# Side-chain substitutions in a minibinder against a 4Fe-4S dicluster protein

A loop cysteine flanked by two glycines marked the binding site on the target, a bacterial 4Fe-4S dicluster domain-containing protein. Around it lay valines, prolines, tyrosines and stretches of exposed backbone. Every structure and binding outcome described here came from computation, and none was measured.

Target sequence: MEKAKPNTQRCKGCYYCVKACPKEAISISKEFNSKGYAVIKVDEEKCVGCGVCYTVCPDYVFELA

Starting 85-residue minibinder: SKRHIMARHYLEVMDNYVNDKDPKSAEKAVDILVDSVVKELGGDYDVKKIKKEGKKAARKAVADGFTAKEAFAFGFNAIARLIMQ

The two are predicted to dock like this:
Amino acid sequence: MEKAKPNTQRCKGCYYCVKACPKEAISISKEFNSKGYAVIKVDEEKCVGCGVCYTVCPDYVFELA
Amino acid sequence: SKRHIMARHYLEVMDNYVNDKDPKSAEKAVDILVDSVVKELGGDYDVKKIKKEGKKAARKAVADGFTAKEAFAFGFNAIARLIMQ
Repeated sequence: MEKAKPNTQRCKGCYYCVKACPKEAISISKEFNSKGYAVIKVDEEKCVGCGVCYTVCPDYVFELA
Repeated sequence: SKRHIMARHYLEVMDNYVNDKDPKSAEKAVDILVDSVVKELGGDYDVKKIKKEGKKAARKAVADGFTAKEAFAFGFNAIARLIMQ
């Protein structure tokens, strides 16, 4: 499995991925996408590639590896 | 949606049943998670197969040195691939 790679333009700020990550590798950034949502960011050094963020995101921010 | 239901149950089961001081809690939590998700989704799921695959993934992660929470996350990914196909 590969590390989480977000398409942040799709992010609508639900933040399930932030709560769900077992390594707390995902946080809310200070960047906003074109629709005004504060987007998430991934710490790739912490990410273990479990795929949870992909599964829980209703807006398909993460790609399936 | 299935993703919302999956996410809600994952978070609740992780918080209530997964203990990093007990590596076997990851497998037990998989059983609980599958039962709770399938109950809310309805429909005809092969619950035995889904539990087996989820516990297999969680057990492998524990054997590979992951924490119980990480192992549960790998188990969740395995069951999600079956439920959301």

The binder's first helix lay against target Y16, A20 and the segment from Y54 to Y60. Its fourth helix covered target P22, K23 and the stretch from V48 to V56, including that cysteine, C50. Each round modified the parent sequence, meaning the best binder up to that point.

## Round 1: R3I

Once R3I was in the sequence, predicted affinity was about unchanged. In the first helix, R3 had hydrogen-bonded to target Y54 and the backbone of Y54, T55 and C57, while resting against Y60. Isoleucine exchanged all this for nonpolar contact with target V56 and P58, which may have offset the loss. The parent sequence kept R3.

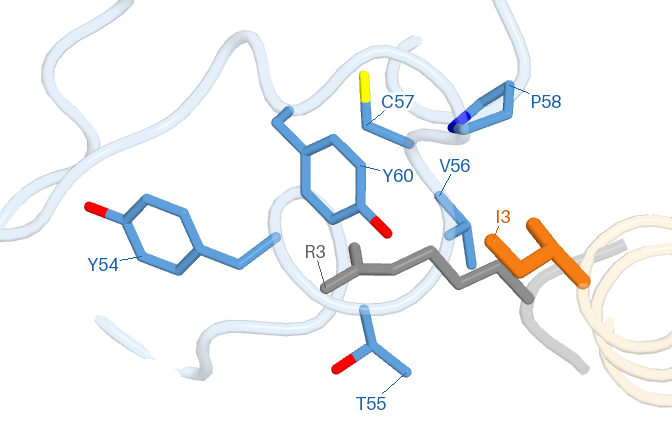
R3I beside target Y54 to P58 and Y60, with the old side chain gray, the new one orange and target residues blue. Here and below, any dashes link polar atoms that lie close in one sampled model; some don't hold up in repeat predictions, and the text doesn't count them.

## Round 2: A73R

A73R in the binder greatly weakened predicted binding and was dropped. The methyl group of A73, in the fourth helix, had fitted against target P22 and C50. The variant could not be placed reliably on the target, probably because arginine needed far more room.

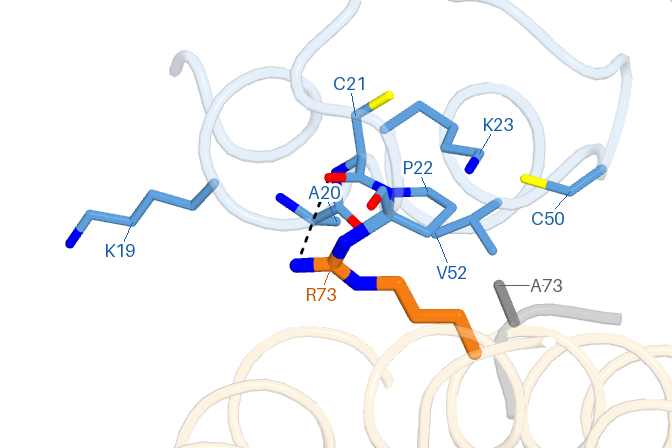
A73R with target K19 to K23, C50 and V52.

## Round 3: S36T

Predicted affinity after S36T was essentially the same, and S36 stayed. Neither serine nor threonine made lasting contact with the target from this position in the second helix.

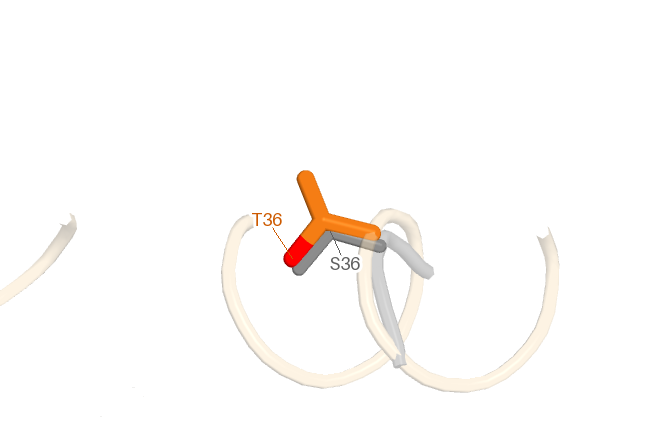
S36T, with no target residue near enough to draw.

## Round 4: K69V and A73F

With the parent sequence as the baseline, K69V and A73F sharply lowered predicted affinity, and neither was kept. In the fourth helix, K69 had only grazed target P22, whereas A73 sat against P22 and C50. No dependable bound arrangement emerged. Crowding by phenylalanine was plausible, but this round could not separate the substitutions.

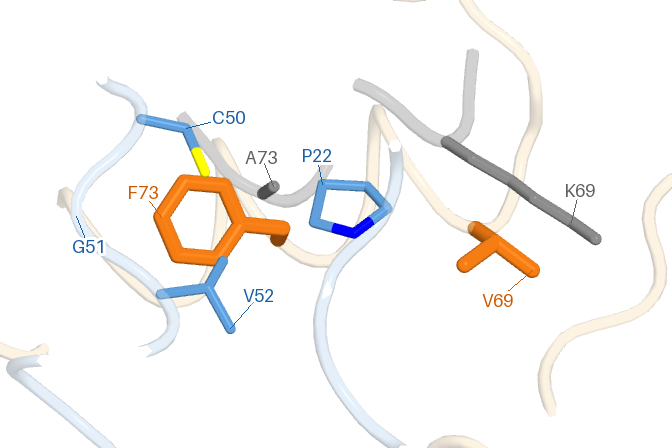
A73F and K69V with target P22, C50, G51 and V52.

## Round 5: R3H and N77T

Once R3H and N77T were in the sequence, modelled affinity was higher. Histidine gave up the arginine's hydrogen bonds and lay against target V56, C57, P58 and Y60. In the fourth helix, T77 preserved the asparagine's hydrogen bond to the target C50 backbone but lost the packing there. Compact side chains may have been easier to hold in place, though neither substitution could be credited alone. Both entered the parent sequence.

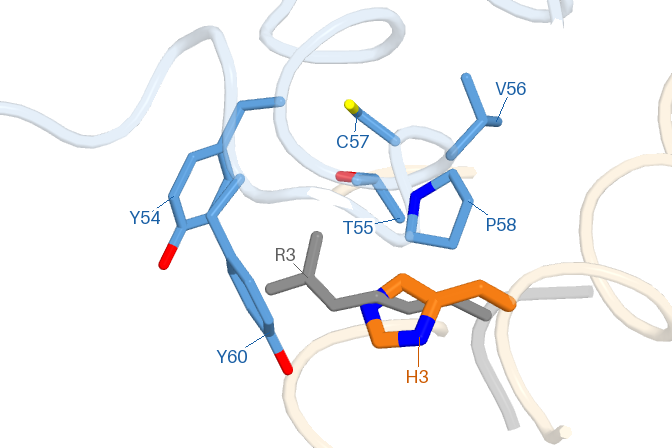
R3H with target Y54 to P58 and Y60.

## Round 6: H4V

H4V in the binder left predicted binding much as it was, so H4 remained. This first-helix histidine had both touched and hydrogen-bonded to target Y16. Valine lost the bond but contacted target Y16 and P58, apparently an even trade.

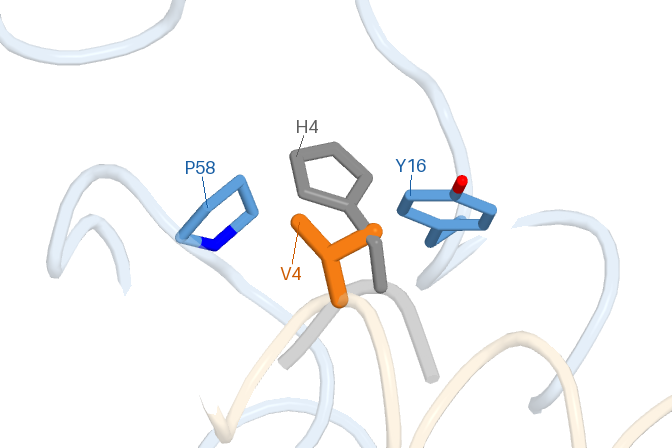
H4V with target Y16 and P58.

## Round 7: A7K

Computed affinity after A7K was roughly unchanged, and the substitution was not adopted. Lysine met target Y16 and V56 from the first helix as alanine had, presumably through its hydrocarbon stem. Binder H4 lost hold of target Y16, while binder T77 gained contact with target G51 and a hydrogen bond to the V52 backbone.

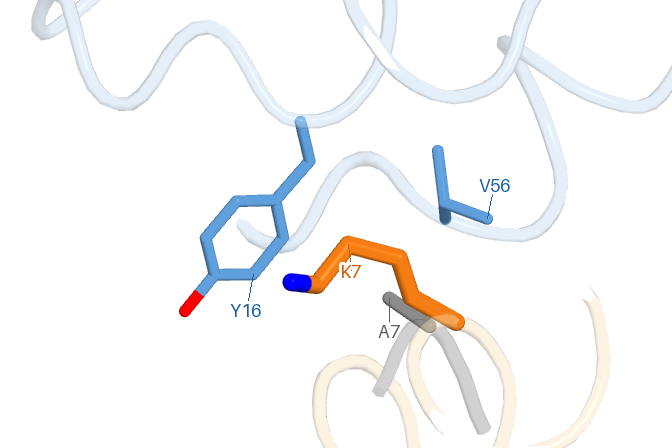
A7K with target Y16 and V56.

## Round 8: Y10M and F76R

Relative to the parent sequence, Y10M and F76R lowered predicted affinity steeply, and both were discarded. In the first helix, Y10 had touched target A20 and V52 and hydrogen-bonded to the A20 backbone. In the fourth, F76 had covered target V52, T55 and V56. The variant had no trustworthy placement. Losing the tyrosine, bringing a charge onto a largely nonpolar patch, or both could have been responsible.

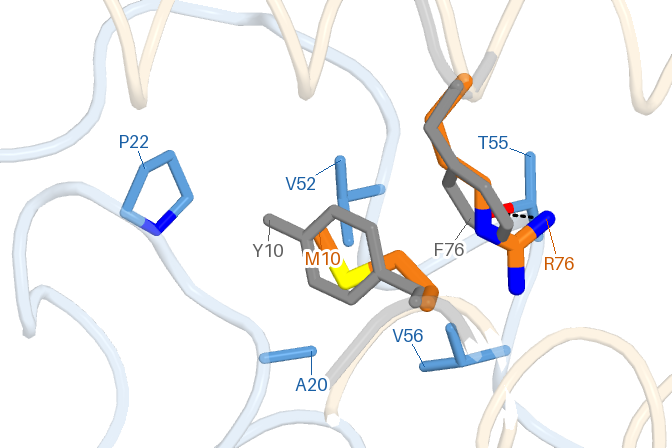
F76R and Y10M with target A20, P22, V52, T55 and V56.

## Round 9: F74V

Once F74V was in the sequence, predicted affinity was lower. From the fourth helix, F74 had spread across target V48, G49 and C50. Valine touched target M1 and C50 instead, and seemed too short to cover the loop. F74 was retained.

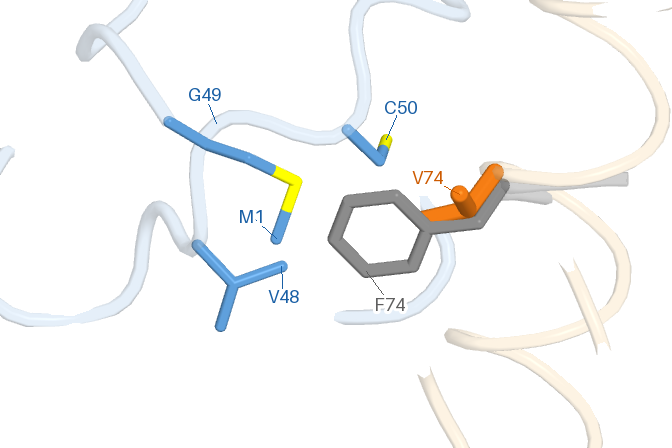
F74V with target M1, V48, G49 and C50.

## Round 10: H4I

H4I in the binder strengthened predicted binding and joined the parent sequence. Isoleucine gave up the hydrogen bond to target Y16 but nestled against both Y16 and P58. Binder L11 regained target Y16, and binder H3 exchanged contact with target V56 and Y60 for a hydrogen bond to the T55 backbone. Valine had reached the same partners as isoleucine without benefit, so the extra carbon may have filled the space better.

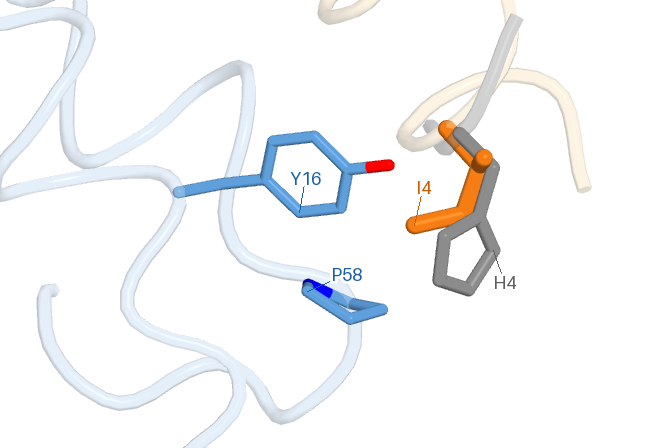
H4I with target Y16 and P58.

## Round 11: E70D

Expected affinity after E70D was about level, and E70 stayed. The shorter aspartate kept the salt bridge from the fourth helix to target K23 but no longer reached P22. Side-chain length therefore seemed to matter little between these two acids.

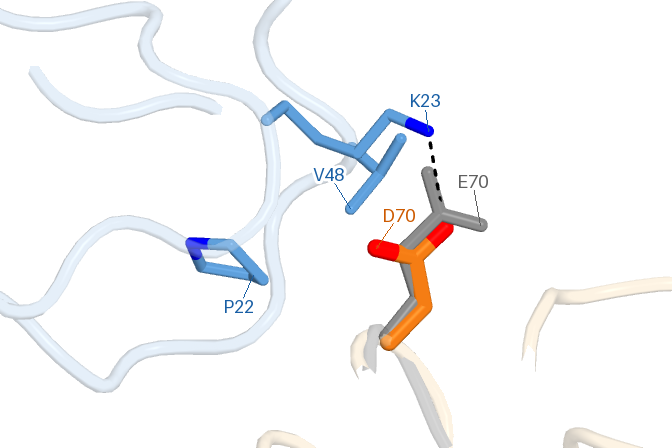
E70D with target P22, K23 and V48.

## Round 12: H3R and M84A

Against the parent sequence, H3R and M84A greatly lowered computed affinity and were set aside. Arginine hydrogen-bonded to target Y54 and C57 and touched Y60, but lacked the histidine's bond to the T55 backbone and its fit against C57 and P58. Near the binder's end, A84 lost the methionine's light touch on target T55. Binder I4 and A80 also parted from target Y16 and T55, respectively. Poorer packing may have outweighed the new bonds, but neither substitution was tested alone.

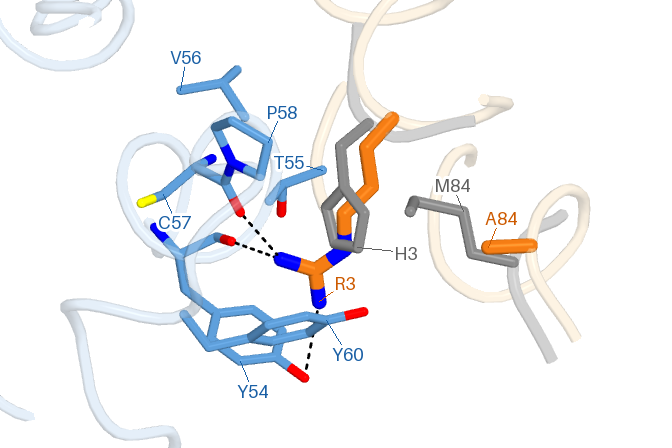
H3R and M84A with target Y54 to P58 and Y60.

## Round 13: A58V

Once A58V was in the sequence, modelled affinity was lower, so A58 was kept. Neither residue steadily touched the target from the third helix, leaving no direct explanation. Binder H3 traded its bond to target T55 for contact with V56 and Y60, and binder E70 left target P22, perhaps reflecting shifted helices.

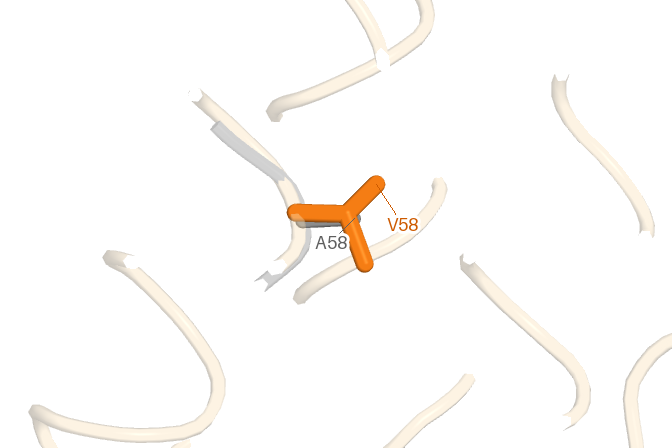
A58V, with no target residue close enough to show.

## Round 14: F74L

F74L in the binder severely weakened predicted binding and was dropped. Leucine touched only target C50, leaving V48 and G49, and binder A73 lost target C50 as well. Together with F74V, this suggested that a flat ring suited the glycine-containing loop better than a branched aliphatic group.

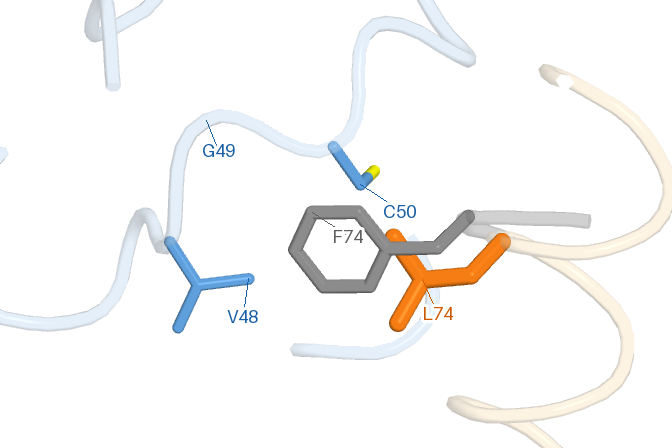
F74L with target V48, G49 and C50.

## Round 15: R8F

Predicted affinity after R8F was reduced, and R8 remained. The first-helix arginine had only brushed target Y16, and phenylalanine found no steady partner. Binder L11 lost target Y16, while binder H3 lost its bond to target T55 and gained Y60, so the cost may have been indirect.

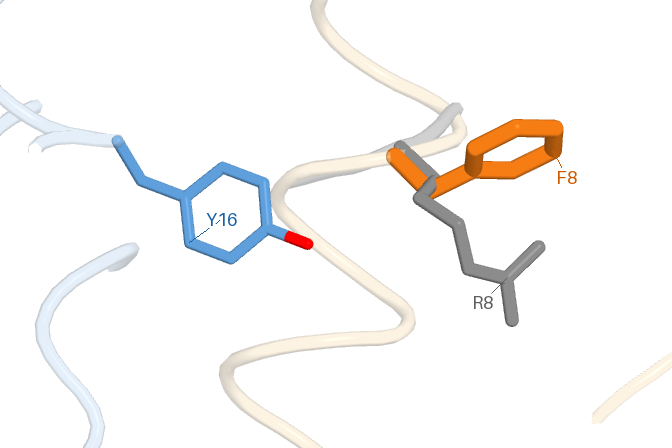
R8F with target Y16.

## Round 16: A73F

Compared with the parent sequence, A73F lowered predicted affinity drastically and was not kept. Alanine had sat against target P22 and C50, whereas phenylalanine gave no reliable complex, this time without K69V. As with arginine, excess bulk was the likely cause.

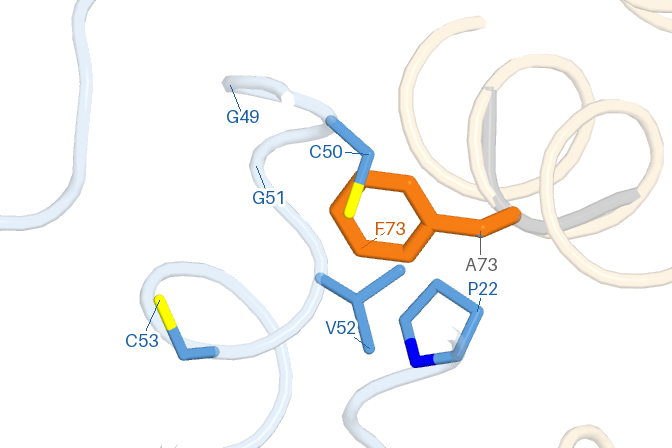
A73F overlaid on the earlier design's pose, with target P22 and G49 to C53.

## Round 17: H3W

Once H3W was in the sequence, computed affinity was far lower, and H3 stayed. Tryptophan lay against target V56, C57 and P58 but lost the hydrogen bond to the T55 backbone. Binder I4 also lost target Y16 and P58, suggesting that the larger ring had pushed its neighbor away.

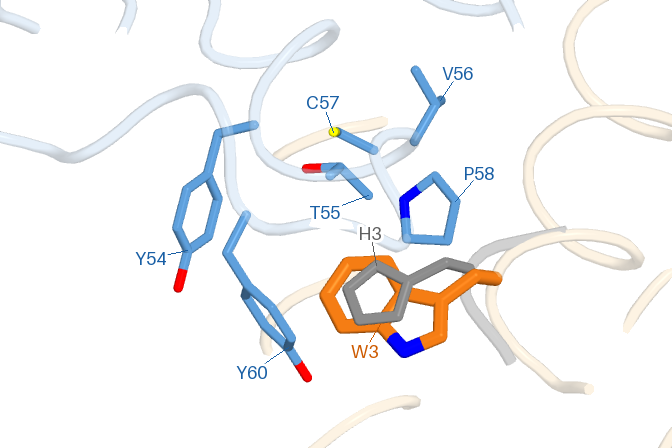
H3W with target Y54 to P58 and Y60.

## Round 18: F76V

F76V in the binder greatly strengthened predicted binding and was carried forward. Valine kept contact with target V52 and T55 while releasing V56. Binder H3 gained a hydrogen bond to the target Y54 backbone and contact with Y54 and Y60, although binder I4 lost target Y16. The smaller side chain may have let the binder settle closer.

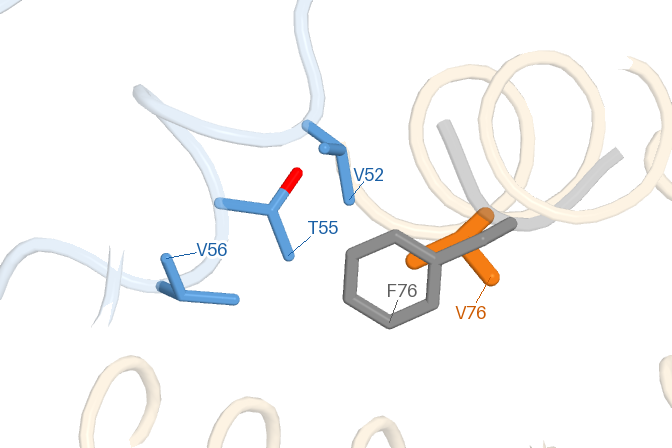
F76V with target V52, T55 and V56.

## The final design and the target's preferences

The best design combined R3H, H4I, F76V and N77T. It was predicted to bind far better than the starting design, with a confidently modelled interface.

Final sequence: SKHIIMARHYLEVMDNYVNDKDPKSAEKAVDILVDSVVKELGGDYDVKKIKKEGKKAARKAVADGFTAKEAFAFGVTAIARLIMQ

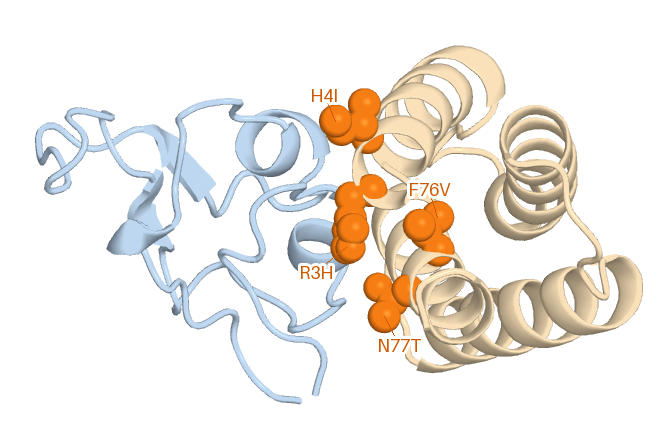
The final complex, with the target pale blue, the binder pale orange and side chains that differ from the start as orange spheres.

In the binder's fourth helix, the predictions favored a tiny A73 against target P22 and C50, an aromatic F74 across target V48 to C50, and a compact, nonpolar V76 on target V52 and T55. Binder T77, adopted together with H3, hydrogen-bonded to the target backbone at C50 and V52. Either acid at binder position 70 paired with target K23.

In the first helix, they favored H3, whose small polar ring both packed and hydrogen-bonded along target Y54 to Y60, and a hydrophobic I4 on target P58. Binder Y10 and L11 covered the area around target A20, though neither was varied alone.

The predictions argued against bulk at binder position 73, tryptophan at 3, valine or leucine at 74, and the pairs Y10M with F76R and H3R with M84A. They also disfavored A58V and R8F, which added hydrophobic surface without gaining a partner on the target.